How a nanobody meets one face of a ribosomal RNA methyltransferase

The surface in question is a patch of helices and loops on ribosomal RNA small subunit methyltransferase A from Collimonas antrihumi, an enzyme that methylates RNA of the small ribosomal subunit. The binder laid over it was a nanobody. Structures and outcomes alike were computed, not measured, so the binding effects described here, however plausible, remain predictions. Residues are numbered sequentially along each chain.

Target sequence: MRLGKVNNTLLRVPAYLLFRELIRDPAAIGAICSSSASLARRMATWVDPKQEGWVIELGGGTGAITAALLQHGVAVDKLIVIEKSKRLARHLRARFRGIHVFQGDAADIGTITKGGLAVAAVVSGLPLRSMPADAVSRVTTACAMTLGPKGRLIQFTYWPRTPSAWLTAGLSQAASEMVWGNLPPARVEVFTHSGAFS
Starting nanobody: QVQLVESGGGLVQAGGSLRLSCAASGITSSINVMGWYRQAPGKERELVAGINSVNSIPYYADSVKGRFTISRDNAKNTVYLQMNSLKPEDTAVYYCAARLSSDSSRLYWGQGTQVTVSS

Computed backbone of the complex, before any changes:
Amino acid sequence: MRLGKVNNTLLRVPAYLLFRELIRDPAAIGAICSSSASLARRMATWVDPKQEGWVIELGGGTGAITAALLQHGVAVDKLIVIEKSKRLARHLRARFRGIHVFQGDAADIGTITKGGLAVAAVVSGLPLRSMPADAVSRVTTACAMTLGPKGRLIQFTYWPRTPSAWLTAGLSQAASEMVWGNLPPARVEVFTHSGAFS
Amino acid sequence: QVQLVESGGGLVQAGGSLRLSCAASGITSSINVMGWYRQAPGKERELVAGINSVNSIPYYADSVKGRFTISRDNAKNTVYLQMNSLKPEDTAVYYCAARLSSDSSRLYWGQGTQVTVSS
């Protein structure tokens, strides 16, 4: 964390640009996900721990969202964390006994979930707005196929300048809230299938 | 009545190719996403490839990347899976699946087509 001194004013770099600098380093992606317990708790509140099915976390990082999901009551044996970094996957396995940690691409959600249980929630720590377009397309297509009929997809973002990629994948936005206690402030966006409650 | 009908399965030797087709009929709204799943004997059904109606960049499972190609013909409401360099572990029943834009909560399934790859 090496920021120079800020002359007499707050740093005016847009949160998205600061976030993009951090994600060029895989450890920085994990640090963003692990840097705010309040953001992680707000995301976890959108998951119904009594709903049958898998809870899938995309981009586990060092485990802030993982911890919040478990504290919220998600059963350890119903939580799958997909983490691309070998080192972070080992860390998550050591920190959280009983959860399923898959080292791999978040786009593989449809190949790692068992067909007998619906996916009740997807909780995304991925910085979709700063990822390459082809990676975003692969992840969002796989999740849109895989999310169960009553499932919720929970995504945080710092600066939504364009429509969410989840809308492009055909999900509907059910909620949006700001988390002002986060630095920078973050928005928690919640998506569901269209027609889920008809 | 929405129906998905797969075709193009069969027996092929390792290294061979097959092209699967899935035709959708009875469609009441545009197709949001379409994809192919497979289920090998004794294994669970898994997503193999998918494509959405807006972004043409498909998803592929790692096990099939570079060998399989999904494509669609929106005018015919048909999705295809070109399967090249087939391996015995590709042996499975292949299912087409789709979600409609009017109600994406419902996943429509075809009845499946058998693909058998002999060594």

At the center of the patch lay the target's Met145, touched by the binder's Val33, Tyr37 and Leu47. On one side, the binder's second loop and nearby framework reached the target's Asp108, Asp134, Ser137 and Arg138. On the other, its third loop ran along the target's His193 and Ser194, while the side chain of the binder's Arg99 hydrogen-bonded to the backbone of the target's Ala144, Met145 and Leu147.

The first mutant carried three substitutions in the binder's third loop: serine 101 to threonine, aspartate 103 to leucine and serine 104 to histidine. Ser101 made a backbone hydrogen bond to the target's Ser194, and Asp103 only grazed Ser194 and Gly195. Ser104 did far more, hydrogen-bonding through backbone and side chain to His193 and Ser194 and packing against His193. The mutant was a far poorer predicted binder than the parent sequence, and its modelled placement could not be trusted. Perhaps the larger side chains did not fit where small serines had lain close to the target.

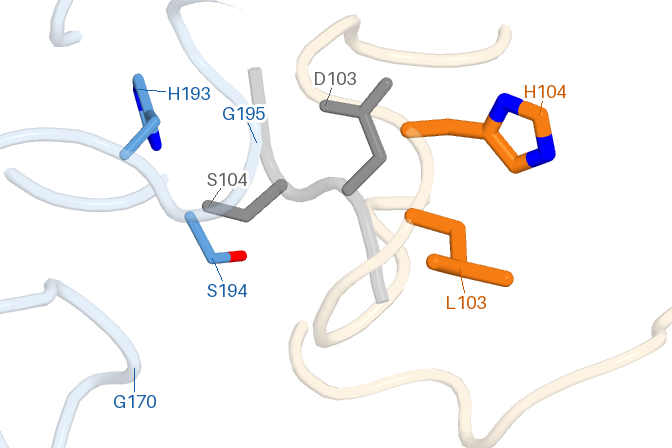
The substitutions serine 104 to histidine and aspartate 103 to leucine, laid onto the earlier pose near the target's Gly170, His193, Ser194 and Gly195, with old side chains gray, new ones orange and target residues blue. The close-ups each come from a single predicted structure, whose polar contacts are dashed; only those that persist from model to model count as bonds in the text.

Next came tyrosine 59 to alanine with serine 105 to asparagine. Tyr59, in the second loop, packed on the target's Ala107, Arg138, Thr141 and Ala142 and hydrogen-bonded to Asp108. Ser105 packed on Pro149, His193 and Ala196 and shared a backbone-to-backbone hydrogen bond with Ser194. Again the parent sequence stayed in place, because this was a far poorer predicted binder with no reliable pose. Alanine has neither the ring nor the hydroxyl of tyrosine, which may have cost much of that contact, though the asparagine could also have contributed.

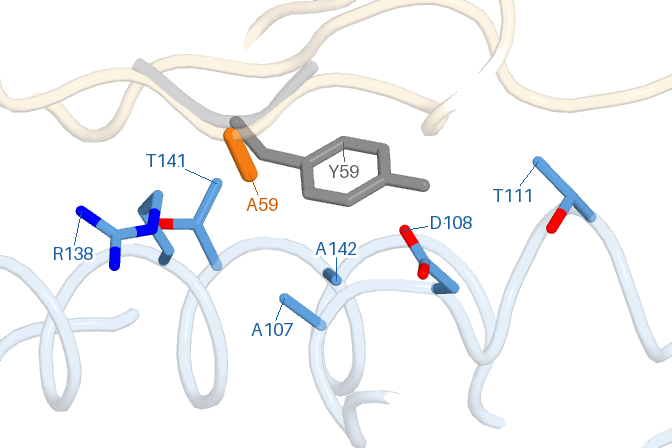
Tyrosine 59 to alanine, shown with the target's Ala107, Asp108, Thr111, Arg138, Thr141 and Ala142.

Serine 101 to methionine was then combined with serine 105 to proline. The old residues were the two serines already met, one bonded to the target's Ser194 through its backbone, the other also packed against Pro149, His193 and Ala196. As a predicted binder, the mutant was far poorer, and the model settled on no dependable arrangement. Both newcomers are bulkier than serine, a likely handicap in so close a contact.

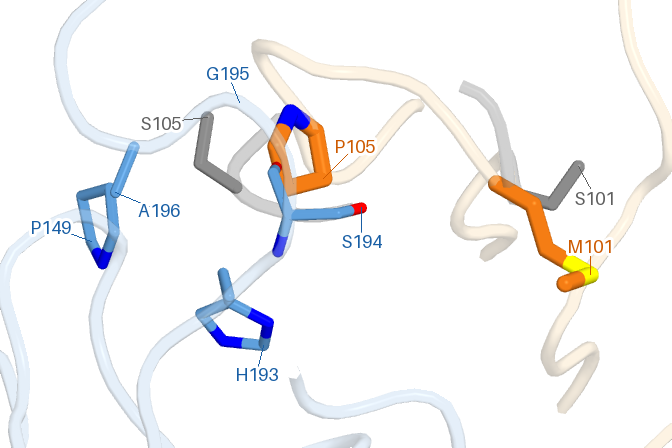
Serine 105 to proline and serine 101 to methionine, laid onto the earlier pose beside the target's Pro149, His193, Ser194, Gly195 and Ala196.

Another mutant joined proline 58 to tyrosine, arginine 99 to valine and serine 104 to glutamate. Pro58 made only slight contact with the target's Arg138. Arg99 held the backbone of Ala144, Met145 and Leu147 and packed on His193, and Ser104 had its dense bonding to His193 and Ser194. The parent sequence was kept, since the mutant was predicted to be a far poorer binder and its pose was uncertain. Valine is short and uncharged, so it could not have replaced arginine's hydrogen bonds, but the three substitutions cannot be separated.

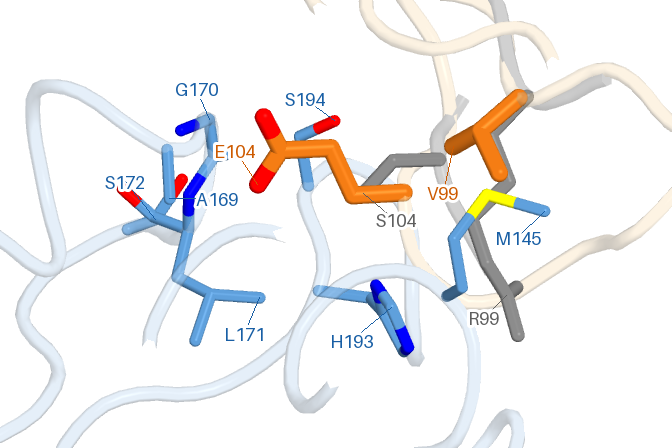
Serine 104 to glutamate and arginine 99 to valine, laid onto the earlier pose near target residues including Met145, Gly170, His193 and Ser194.

Two substitutions in the second loop followed: valine 54 to threonine and isoleucine 57 to valine. Val54 packed on the target's Thr168. Ile57 packed on Asp134 and made a backbone hydrogen bond to Ser137. This mutant was a better predicted binder, and both substitutions were carried forward into a new parent sequence. Val57 kept the contacts of Ile57, while Thr54 touched Thr168 more lightly than valine had. Nothing in those contacts explains the gain, nor does it belong to either substitution alone.

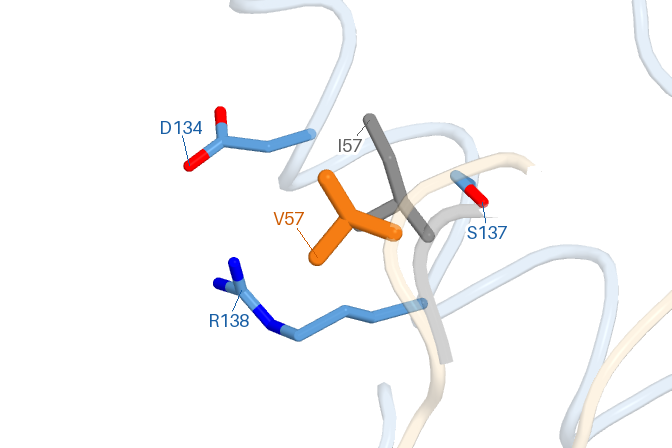
Isoleucine 57 to valine, with the target's Asp134, Ser137 and Arg138.

On this new parent, isoleucine 51 became histidine, aspartate 103 became glutamine and serine 104 became threonine. Ile51 lay lightly against the target's Thr141, Asp103 skimmed Ser194 and Gly195, and Ser104 still bonded to His193 and Ser194. Predicted binding was far poorer, with no pose to rely on, so none of the three was kept. Threonine retains serine's hydroxyl but adds a methyl group. If position 104 was to blame, the extra bulk may have mattered.

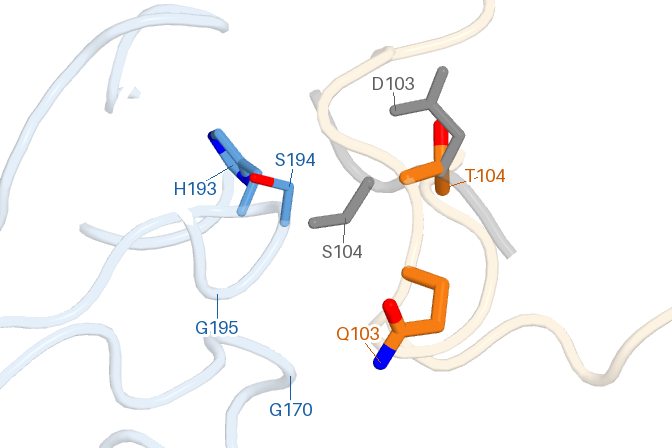
Serine 104 to threonine and aspartate 103 to glutamine, near the target's Gly170, His193, Ser194 and Gly195.

The mutant after that paired valine 33 to arginine with serine 105 to aspartate. Val33, in the first loop, packed on the target's Met145; Ser105 packed on Pro149 and His193 in this parent. Compared with the parent sequence, it was a far poorer predicted binder, again without a convincing pose. Both substitutions put a charge beside a nonpolar target residue, Met145 in one case and Pro149 in the other, which is a plausible reason for the loss.

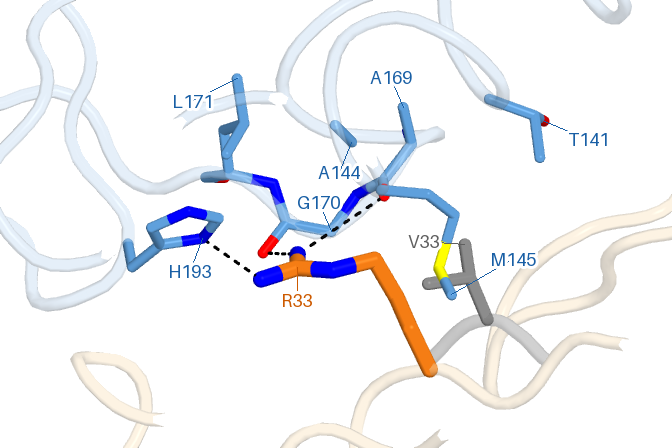
Valine 33 to arginine, with target residues including Thr141, Met145, Gly170 and His193.

Glycine 50 to leucine, serine 102 to glutamate and leucine 107 to glutamine were tried together. All three old residues made only marginal contacts, with the target's Thr141, Ser194 and Met145 respectively. Even so, the mutant was a far poorer predicted binder, and its placement was not credible. Contacts that slight do not account for so large a drop, and the responsible substitution cannot be singled out.

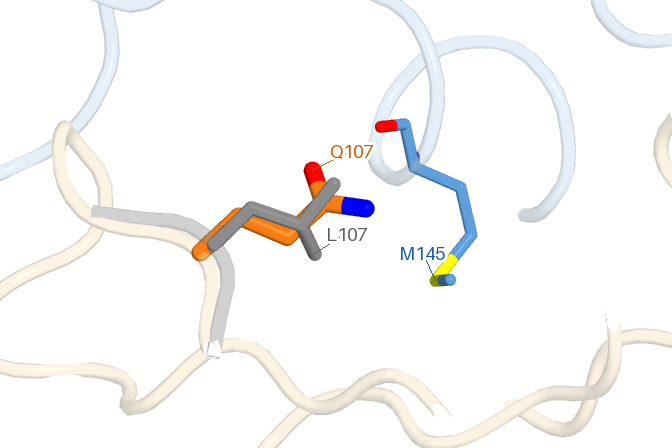
Leucine 107 to glutamine, laid onto the earlier pose beside the target's Met145.

A further mutant had methionine 34 to valine, proline 58 to tyrosine and arginine 99 to tyrosine. Met34 brushed the target's Met145 and Pro58 brushed Arg138. Arg99 now hydrogen-bonded to His193 as well as to the backbone of Ala144, Met145 and Leu147. The parent sequence remained the better predicted binder by a wide margin, and the mutant's pose was unreliable. Tyrosine is aromatic but lacks arginine's positive charge, so it probably could not stand in for that set of bonds.

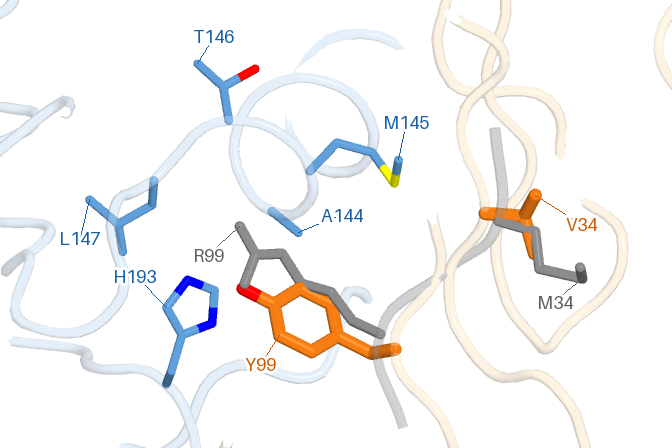
Arginine 99 to tyrosine and methionine 34 to valine, laid onto the earlier pose near the target's Ala144, Met145, Thr146, Leu147 and His193.

Valine 33 to alanine came with serine 104 to proline. Here Val33 packed on the target's Met145, and Ser104 bonded to His193 and Ser194 through both side chain and backbone. This too was a far poorer predicted binder, and the modelled complex was not dependable. Alanine offers less nonpolar surface to Met145 than valine does, which may have hurt, but the proline is an equally good suspect.

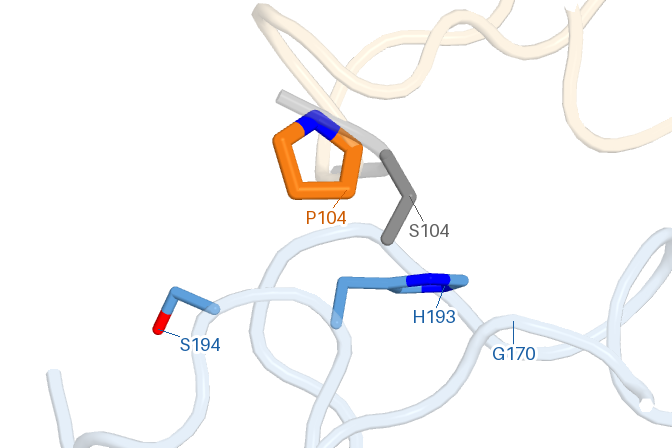
Serine 104 to proline, with the target's Gly170, His193 and Ser194.

Then valine 33 was changed to methionine, serine 56 to proline and serine 104 to leucine. Val33 and Ser104 had the same partners as before, Met145 for one, His193 and Ser194 for the other, while Ser56 made a glancing contact with the target's Ser137. The result was a far poorer predicted binder with no trustworthy pose, and the parent sequence stood. Leucine is larger than serine and cannot form side-chain hydrogen bonds, a poor match for what position 104 had been doing.

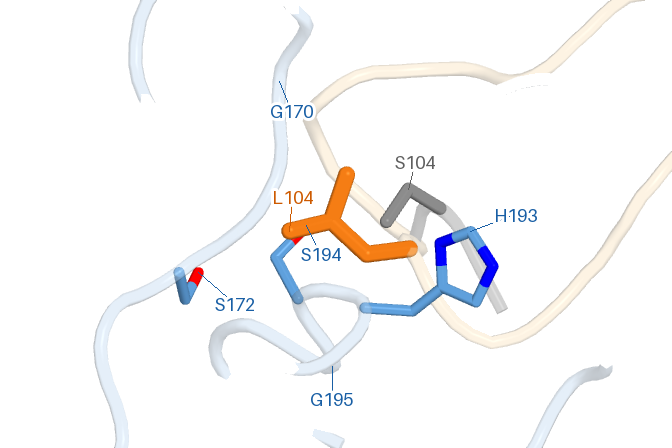
Serine 104 to leucine, laid onto the earlier pose near the target's Gly170, Ser172, His193, Ser194 and Gly195.

The following mutant combined threonine 54 to asparagine, valine 57 to threonine and serine 102 to alanine. Thr54 lightly touched the target's Thr168, Val57 packed on Asp134 with a backbone hydrogen bond to Ser137, and Ser102 lay loosely by Ser194. It was a better predicted binder than its parent, and all three substitutions were carried forward. Thr57 kept the old contacts and also packed on Arg138; Ala102 now brushed Gly195 too, and the binder's unchanged Glu44 packed on Gly115. A polar side chain may suit position 57, beside charged Asp134 and Arg138, but the gain belongs to the trio.

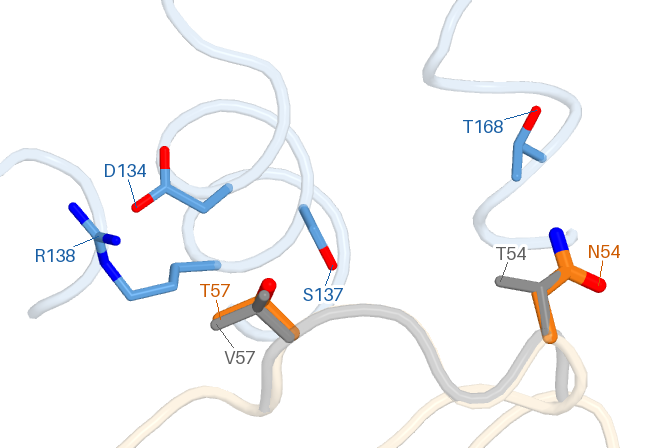
Valine 57 to threonine and threonine 54 to asparagine, with the target's Asp134, Ser137, Arg138 and Thr168.

From this parent, valine 33 went to arginine, arginine 99 to glutamine and serine 101 to glutamate. The old residues were Val33 on the target's Met145, Arg99 with its bonds to His193 and the backbone of Ala144, Met145 and Leu147, and Ser101 with its backbone bond to Ser194. The mutant was predicted to be a far poorer binder, and its pose inspired no confidence. Glutamine is polar but uncharged and shorter than arginine, so it may not have held the same partners.

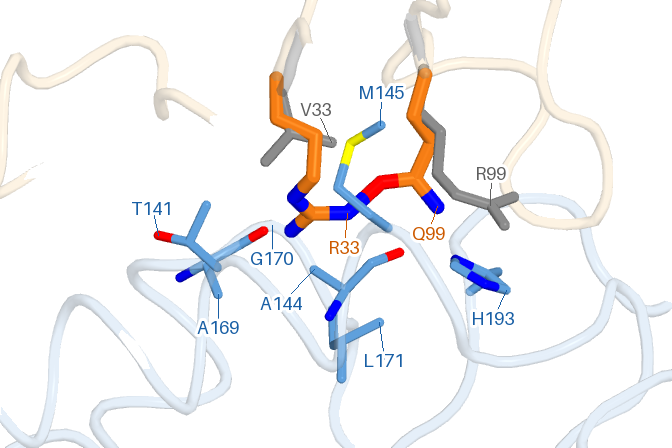
Arginine 99 to glutamine and valine 33 to arginine, laid onto the earlier pose near target residues including Ala144, Met145, Gly170 and His193.

Proline 58 to threonine, alanine 102 to glycine and serine 105 to tyrosine made up another mutant. Pro58 and Ala102 had only faint contacts, with the target's Arg138 and with Ser194 and Gly195. Ser105 packed on Pro149, His193 and Ala196 and bonded to Ser194 backbone to backbone. Predicted binding fell far below that of the parent sequence, and the pose was again in doubt. Tyrosine is much larger than serine and was probably hard to accommodate there.

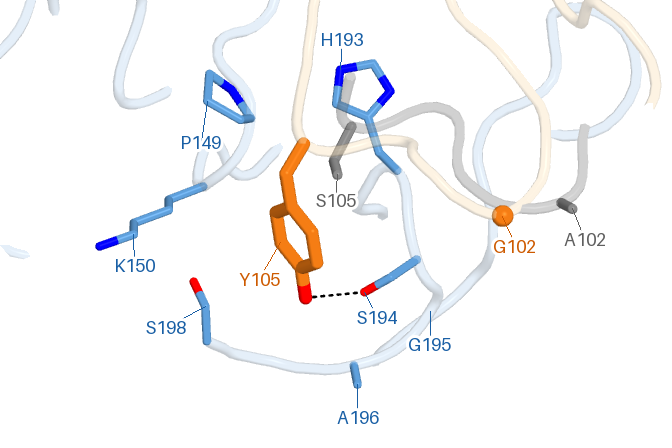
Serine 105 to tyrosine and alanine 102 to glycine, near target residues including Pro149, His193, Ser194 and Ala196.

Asparagine 54 to leucine was joined by serine 104 to glutamate and serine 105 to glutamate. Asn54 made light contact with the target's Thr168; the two serines held His193 and Ser194, with Ser105 also against Pro149 and Ala196. This was a far poorer predicted binder, with no settled pose, and the parent sequence was retained. Two neighboring negative charges replaced two small neutral residues, a likely burden at so close a contact.

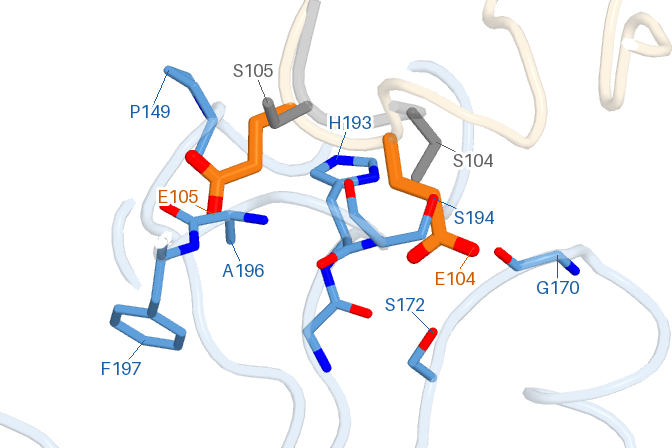
Serine 105 to glutamate and serine 104 to glutamate, laid onto the earlier pose near target residues including Pro149, His193, Ser194 and Ala196.

The best design overall was therefore the parent sequence with Asn54, Thr57 and Ala102, a far better predicted binder than the starting nanobody.

Final nanobody: QVQLVESGGGLVQAGGSLRLSCAASGITSSINVMGWYRQAPGKERELVAGINSNNSTPYYADSVKGRFTISRDNAKNTVYLQMNSLKPEDTAVYYCAARLSADSSRLYWGQGTQVTVSS

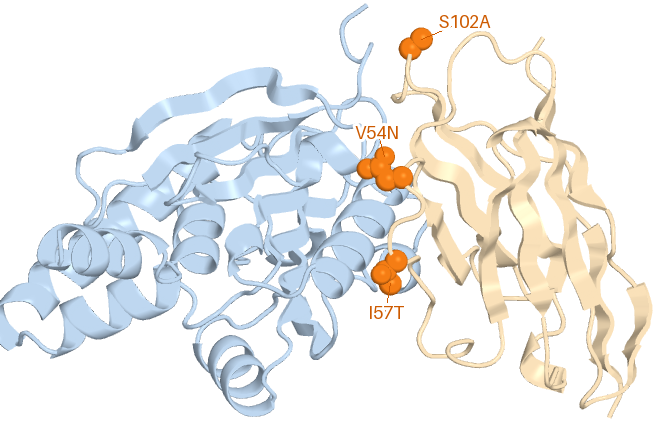
The whole final complex, with the target pale blue, the binder pale orange and the side chains that differ from the start as orange spheres.

What, then, does this target want from a binder? Beside the target's His193 and Ser194, the predictions favor small, neutral serines at positions 101, 104 and 105; every larger replacement came in a mutant that fared far worse, though always with other substitutions. At position 99 they favor arginine, whose long, charged side chain reaches the backbone around Met145; valine, tyrosine and glutamine all appeared in far poorer mutants. Against Met145 itself, valine at position 33 looks best kept, since arginine, alanine and methionine each featured in losses. Tyr59 appears worth keeping for its packing and its bond to Asp108, on the evidence of one paired substitution. The second loop gave more freedom: threonine at position 57 and asparagine at 54 were both part of gains, as was alanine at 102, but none was tested alone. What the predictions advise against is bulk or negative charge along His193 and Ser194, and charge against Met145.